# Shaping a nanobody against a response regulator

The target is a two-component system response regulator from Burkholderiales.

Target sequence: MRILYVEDNCELREAMGMLLESDERQVTVCATAEEALQHDAREPFDLVITDVTLPGMTGTDLARCLLGKHPARWLVLCSGYQFAQEGATALGPNVRALLKPFDMDELEMLLDEVEAGLQATRLS

Starting nanobody, numbered sequentially along the chain: QLQLVESGGGLVQAGGSMRLSCAASGSITNQIMGWHRQAPGKQRELVAAIDKGRSRYDDSVKGRFTISRDNTKNTVYLQMNSLKVEDTAVYYCARYIDDPGFEVYWGQGTQVTVSS

Co-folded model of the target and the binder:
Amino acid sequence: MRILYVEDNCELREAMGMLLESDERQVTVCATAEEALQHDAREPFDLVITDVTLPGMTGTDLARCLLGKHPARWLVLCSGYQFAQEGATALGPNVRALLKPFDMDELEMLLDEVEAGLQATRLS
Amino acid sequence: QLQLVESGGGLVQAGGSMRLSCAASGSITNQIMGWHRQAPGKQRELVAAIDKGRSRYDDSVKGRFTISRDNTKNTVYLQMNSLKVEDTAVYYCARYIDDPGFEVYWGQGTQVTVSS
Repeated sequence: MRILYVEDNCELREAMGMLLESDERQVTVCATAEEALQHDAREPFDLVITDVTLPGMTGTDLARCLLGKHPARWLVLCSGYQFAQEGATALGPNVRALLKPFDMDELEMLLDEVEAGLQATRLS
Repeated sequence: QLQLVESGGGLVQAGGSMRLSCAASGSITNQIMGWHRQAPGKQRELVAAIDKGRSRYDDSVKGRFTISRDNTKNTVYLQMNSLKVEDTAVYYCARYIDDPGFEVYWGQGTQVTVSS
């Protein structure tokens, strides 16, 4: 599973990128939504995980752009406020929200859901 | 106002071992913790990270370093084995918080010097 992780804080980005990596996961990290669009345009990711609050283009703006190209794209939006979950499902069928601060177990459960969804698509 | 205090650094010969400790002034349960290092003239780099019992390592230290935690003592450890001269650096403990205004708390650092 190819994952793009978008986080503006360098040290948190590195730590999260390292913790998300596994034999089944290849993680690319970047600092901005603009970089994320460039990476995805070169080769689309299976999953994009992004903070909503980013410098410049927001994580929700990034999500709209990515869904414009791939409407069934898996996305996780990380937000400090409750409405993000309801707003996430309005954006697309495979958009999920995580309320910050979140437990890594919550994120791992979402990753299991994404992997299952990707496998079901590949079998069709 | 979480404080992180590293200890256990010093001088060691190449091939030797050393254990660093990071004492936190508050609970580290359910917190992402890590160790970074900064060699002279270089940027600080991530060495290892831990979330509960899940640990990950930079490729340069895999198989030689082990990060661990004791939540009852609010302490994170870095066990360093088979030390190399290139491991010489100031080692910093970090706590990663995804909270507005705070993203990383740092300790003061502890010097590790590996001599040939």

All structures and changes in binding described here are predictions, not measurements.

## Step 1: R56N

Binder R56, in CDR2, lies against target M18 and L19 and hydrogen-bonds to the E21 backbone. Set against the starting design, the variant has superior predicted binding and is carried forward.

N56 gives up target L19 but hydrogen-bonds to the backbones of both M18 and E21. A short amide probably suits these backbone groups better than a long, flexible arginine.

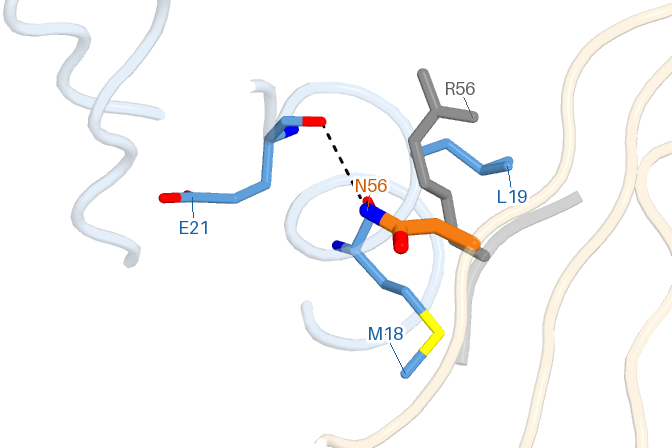
R56N beside target M18, L19 and E21, with the old side chain gray, the new one orange and target residues blue. These views use one predicted model apiece and draw its polar contacts as dashes; the discussion ignores those that don't recur across predictions.

## Step 2: K52N+N56D+E103N+V104I

In CDR2, K52 pairs with target D105 and N56 bonds to the target backbone; in CDR3, E103 and V104 touch target N9 and E11. Given these replacements, the model expects greatly diminished binding.

No reliable complex emerges. Removing a positive charge and adding a negative one near acidic target residues may be costly, though no replacement is isolated.

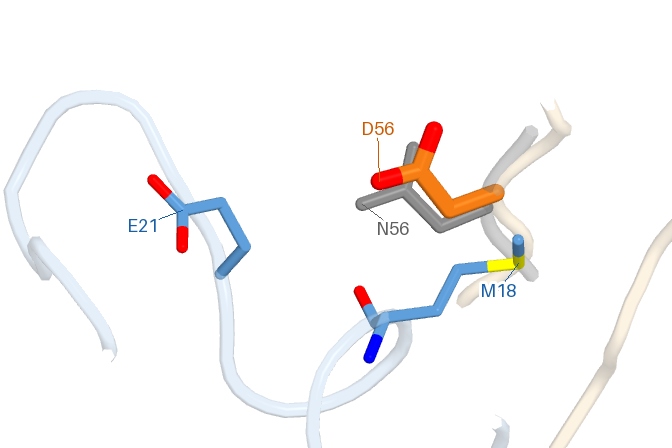
N56D beside target M18 and E21.

## Step 3: R54Q+Y96V+D98K+E103N

Binder R54 (CDR2) and D98 (CDR3) form salt bridges with target E108 and K100, respectively. Y96 covers target E11, L12 and A15, and E103 touches target N9. Binding is expected to decrease relative to the best design so far.

Both bridges disappear, as does the one from K52 to target D105. K98 reaches the backbone of target F102, which apparently cannot compensate.

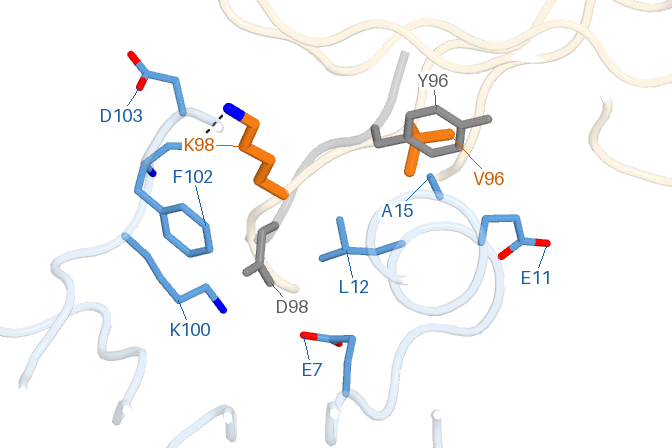
D98K+Y96V near target E11, L12, K100 and F102.

## Step 4: Y96I

The binder's Y96 ring rests on target E11, L12 and A15. With isoleucine there, predicted affinity falls sharply.

The binder cannot be placed with confidence. In this version of CDR3, a smaller, branched side chain may be unable to stand in for the ring.

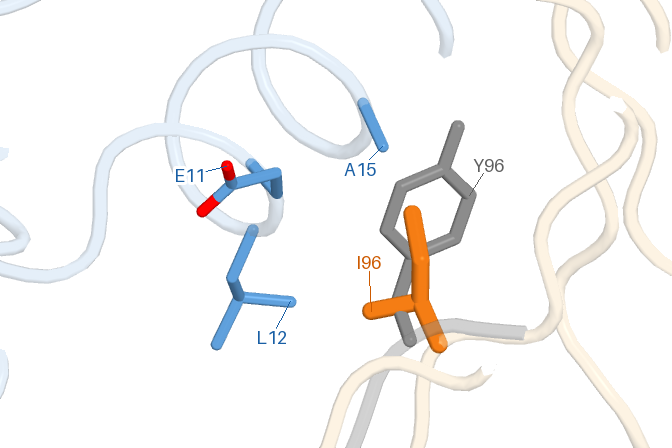
Y96I beside target E11, L12 and A15.

## Step 5: S55I+N56Y

In CDR2, S55 grazes target L19, while N56 bonds to the backbone of target M18 and E21. The predicted effect on binding is strongly detrimental.

There is no dependable structure to inspect. Tyrosine probably cannot reproduce the amide's short-range bonds, but S55I could also contribute.

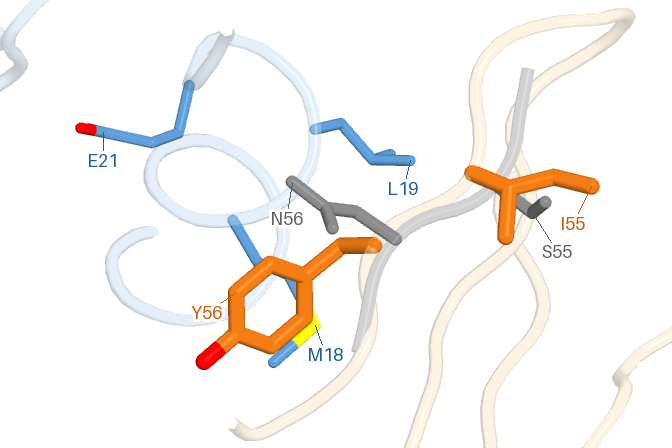
S55I+N56Y, overlaid on the earlier pose, near target M18, L19 and E21.

## Step 6: Y57L+D58H

Both CDR2 residues only brush target M18. Compared with the best design so far, the variant's predicted binding is indistinguishable, and it is not kept.

The new side chains remain peripheral, which probably explains the tolerance. Contacts gained elsewhere with target A15 and L19 bring no evident benefit.

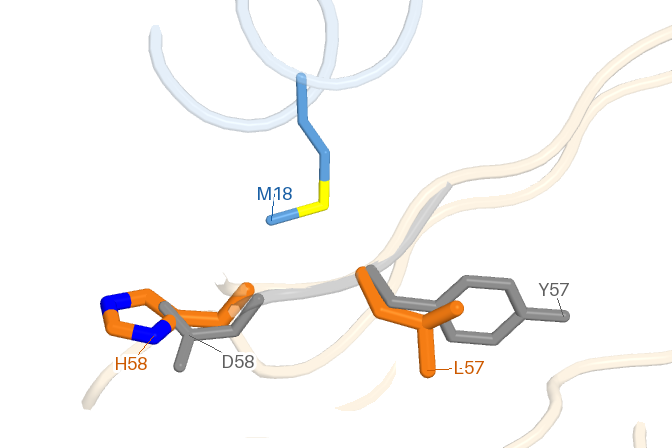
Y57L+D58H beside target M18.

## Step 7: I32Y+A49W+D98K+F102N

Binder I32 (CDR1) and A49 (CDR2) touch target L19, D98 pairs with target K100, and F102 skims target N9. Given this set, the model expects much weaker binding.

The binding geometry is unresolved. Two large rings may crowd target L19, while the charge reversal would remove the attraction to target K100.

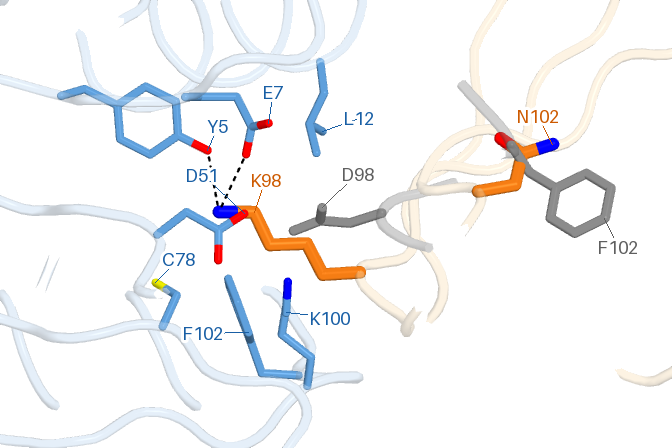
D98K+F102N near target E7, L12, D51 and K100.

## Step 8: Y96F+D98L

Binder Y96 covers target E11, L12 and A15. D98 bridges to target K100 but also sits near the like charges of target E7 and D51. Binding is expected to stay level, so the pair is not retained.

F96 keeps target E11 and A15, L98 meets target L12 and F102, and binder P100 settles against target G80 and K100. New packing and relief from repulsion may offset the lost bridge.

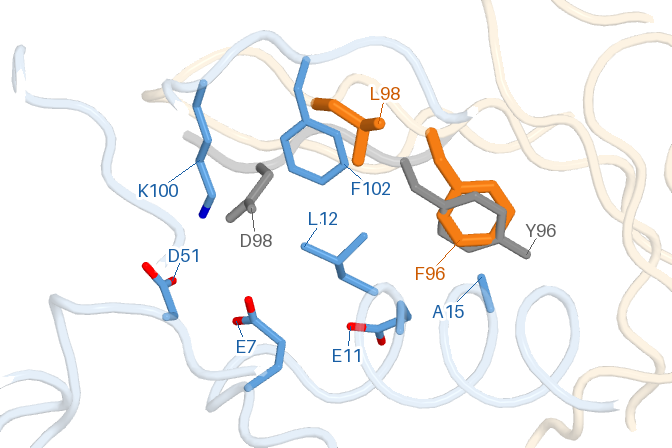
Y96F+D98L near target E11, L12, A15, K100 and F102.

## Step 9: D51F

Binder D51, in CDR2, lies against target M104. Predicted affinity stays level, and aspartate is retained.

F51 touches the same methionine, suggesting that extra hydrophobic bulk adds little here.

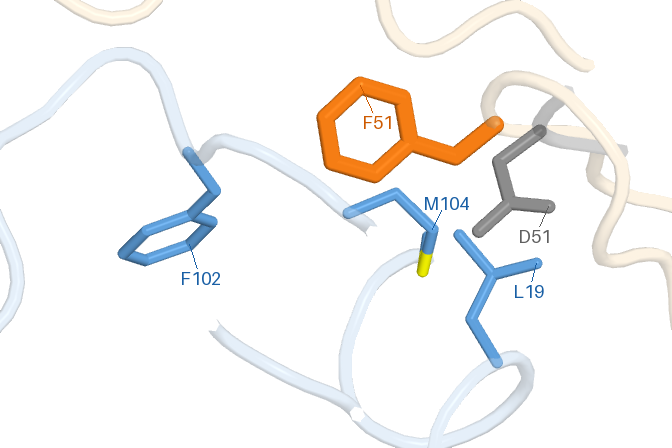
D51F near target L19, F102 and M104.

## Step 10: R54K+N56Y

Binder R54 contacts target M104 and E108, and N56 holds the backbone of target M18 and E21. The computed effect on binding is severely unfavorable.

No trustworthy pose is found. Because lysine preserves the charge and N56Y also appears in step 5, suspicion falls on the tyrosine, although it is not tested alone.

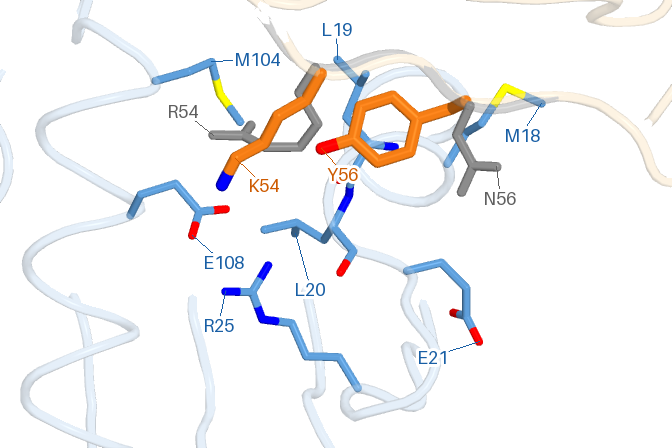
R54K+N56Y, overlaid on the earlier pose, near target M18, E21, M104 and E108.

## Step 11: I32V+D58Y

Binder I32 leans on target L19, whereas D58 hardly reaches target M18. Against the best design so far, predicted binding is inferior.

Both positions keep their contacts, and binder A49 gains target A15, so the contacts do not explain the decline.

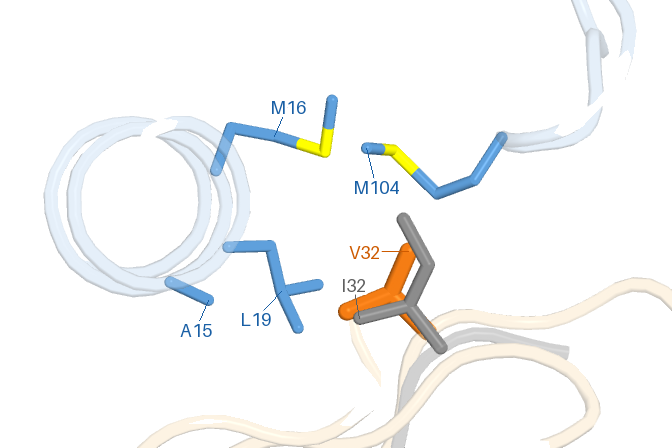
I32V near target A15, M16, L19 and M104.

## Step 12: Y96I+F102P

Within CDR3, Y96 rests on target E11, L12 and A15, and F102 grazes target N9. Given this pair, the model expects improved binding, and both replacements are carried forward.

I96 retains target E11 and L12, P102 fits against target N9 and L12, and binder D51 gains a hydrogen bond to the target M104 backbone. Since Y96I alone is very harmful, F102P rescues it, perhaps by restricting the loop to a shape that suits isoleucine. A replacement's value can depend on its neighbors.

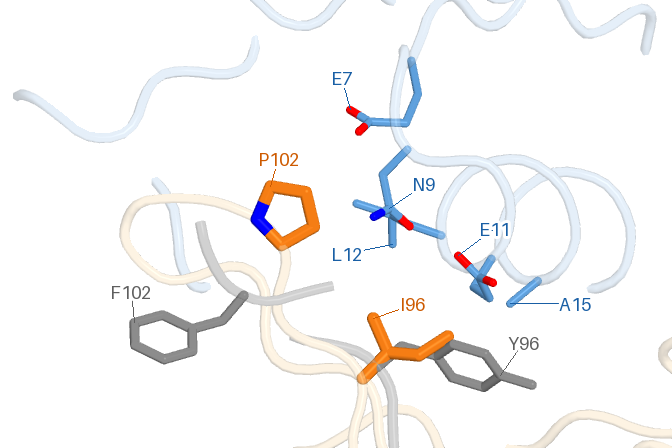
Y96I+F102P near target N9, E11, L12 and A15.

## Step 13: D98L

Binder D98 touches target L12 and bridges to K100, close to target E7. With leucine there, binding is expected to decrease greatly.

L98 keeps only target L12, and binder D51 loses its backbone bond. The extra packing seen in step 8, where positions 96 and 102 are phenylalanines, does not appear, so the lost bridge probably goes uncompensated.

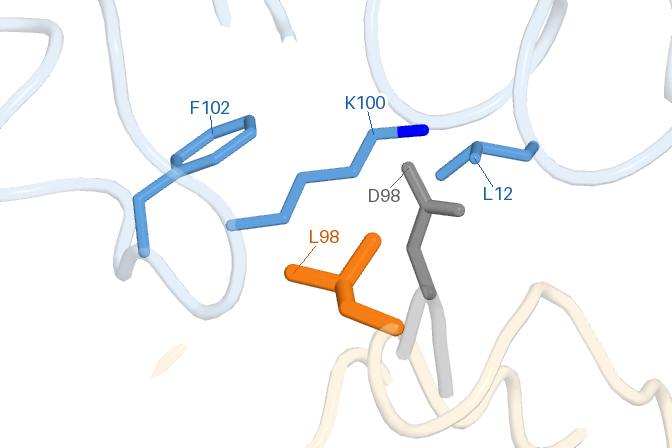
D98L near target L12, K100 and F102.

## Step 14: D51G+S55G+D58L+P102A

Binder D51 bonds to the target M104 backbone, and P102 touches target N9 and L12. S55 and D58 merely skim target L19 and M18. Predicted affinity falls.

G51 loses the bond, A102 trades packing for a backbone hydrogen bond to target N9, and R54 lets go of target L19 and M104. Two glycines may loosen CDR2, and losing proline may loosen CDR3.

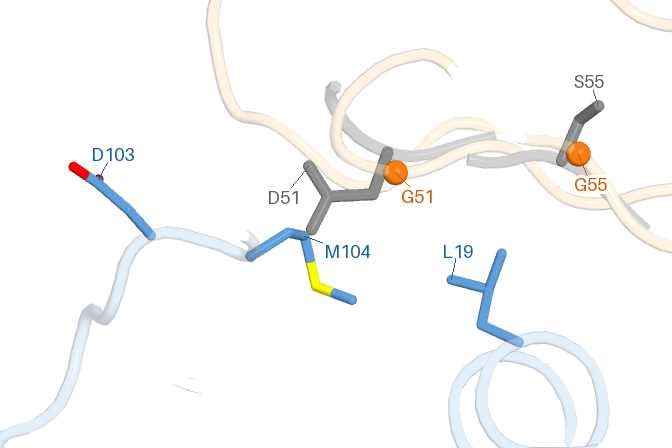
D51G+S55G near target L19, D103 and M104.

## Step 15: N30G+D98L

N30, in CDR1, lightly touches target D103, while D98 pairs with target K100. The modelled effect on binding is strongly detrimental.

G30 makes no lasting contact, and L98 again holds only target L12. Step 13 suggests that D98L is enough to account for the loss.

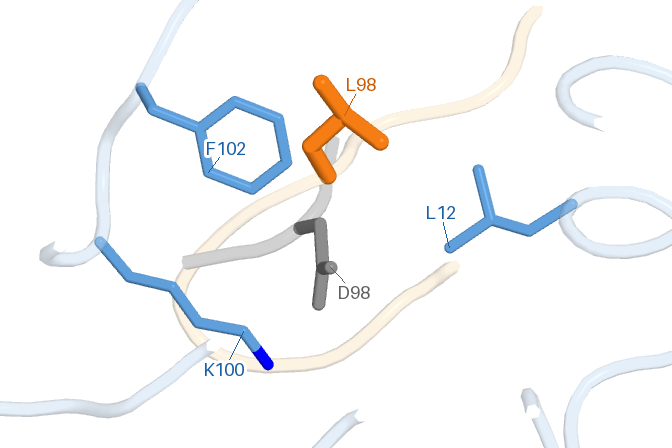
D98L beside target L12, K100 and F102.

## Step 16: A49L+D51I+R54L+D98Y

Binder A49 touches target L19, D51 bonds to target M104, and R54 and D98 bridge to target E108 and K100. Beside the best design so far, this variant has far inferior predicted binding.

All the new side chains find packing partners, but the hydrogen bonds and salt bridges at these positions vanish. Hydrophobic contact seems a poor substitute for them.

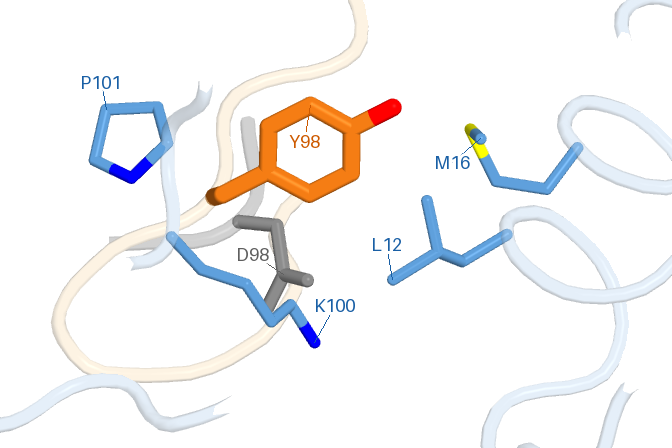
D98Y near target L12, M16, K100 and P101.

## Step 17: P100G

Binder P100, in CDR3, makes glancing contact with target G80 and K100. Given glycine, the model expects essentially unaltered binding, and proline stays.

G100 is equally marginal, so this side chain probably contributes little here.

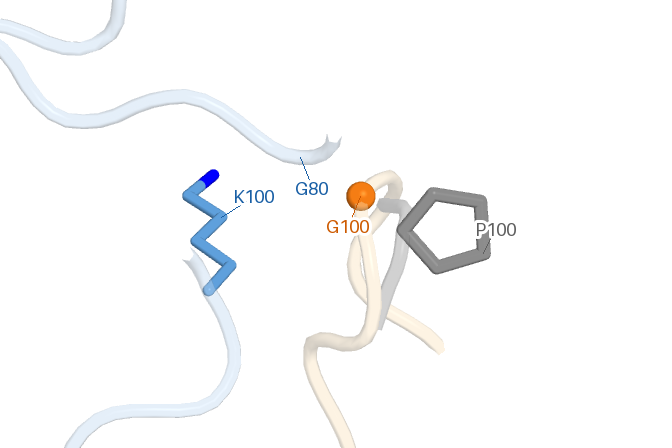
P100G beside target G80 and K100.

## Step 18: I32L+R54Y+D58E+G101P

Binder I32 touches target M16 and L19. R54 contacts target L19, M104 and E108 but lies near the positive target R25. D58 brushes target M18, and G101 has no stable partner. Binding is expected to increase, and all four replacements are kept.

L32 now meets target A15 and M16. Y54 lies across target M104, D105 and E108 and hydrogen-bonds to D105, while K52 regains its bridge to target D105. E58 remains peripheral and P101 makes no steady contact. Tyrosine's broad ring and the relief of repulsion plausibly help, but the credit cannot be divided.

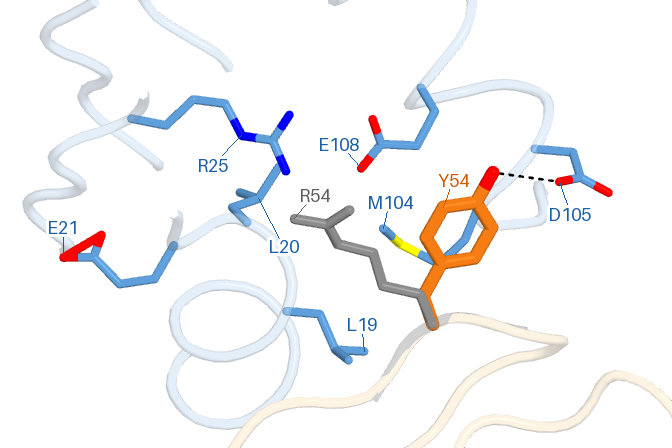
R54Y near target L19, R25, M104, D105 and E108.

## Step 19: Y57F

Binder Y57 scarcely reaches target M18. Predicted affinity stays level, and tyrosine is retained.

F57 is just as peripheral, suggesting that the hydroxyl matters little.

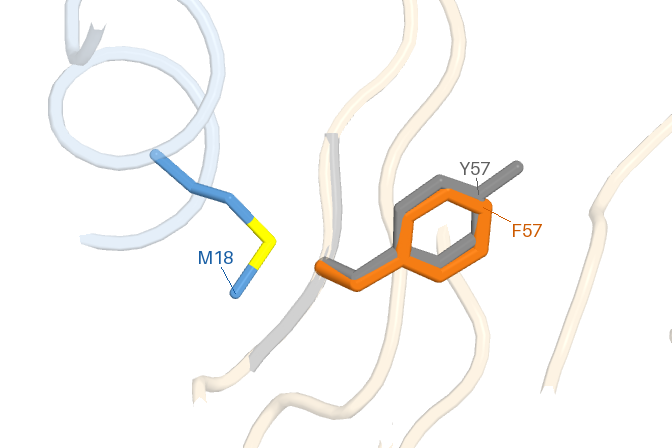
Y57F beside target M18.

## What the target wants

The best design overall comes from step 18 and carries I32L+R54Y+N56's parent replacement R56N, together with D58E+Y96I+G101P+F102P. Its predicted binding is far better than the starting design's, and its interface is modelled with confidence.

Final sequence: QLQLVESGGGLVQAGGSMRLSCAASGSITNQLMGWHRQAPGKQRELVAAIDKGYSNYEDSVKGRFTISRDNTKNTVYLQMNSLKVEDTAVYYCARIIDDPPPEVYWGQGTQVTVSS

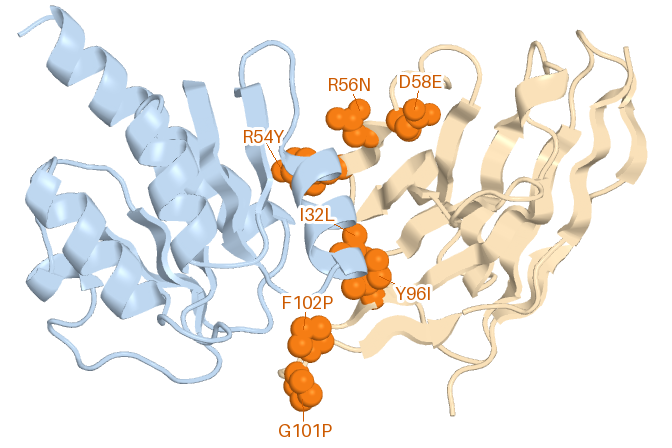
The final complex, with the target pale blue, the binder pale orange and side chains that differ from the start as orange spheres.

Along the target helix from E11 to L19, the predictions favor a nonpolar binder surface, supplied by L32, L46, A49, I96, V104 and W106. Isoleucine at 96 is favored only alongside proline at 102. At the helix's end, they favor a short amide, binder N56, that can bond to the target backbone.

Around target D103 to E108, the favored arrangement has a positive K52 facing the acids, with D51 and Y54 against target M104, although Y54 is assessed only in combination. Opposite target K100, the predictions favor an acidic binder D98 despite the nearby target acids; leucine is tolerated there only in the variant with phenylalanines at 96 and 102.

Binder positions 57, 58 and 100 appear to offer little gain. The predictions disfavor giving up salt bridges without compensation, and they disfavor combinations that put tyrosine or aspartate at 56, bulky residues at 49, lysine at 98 or extra glycines in CDR2.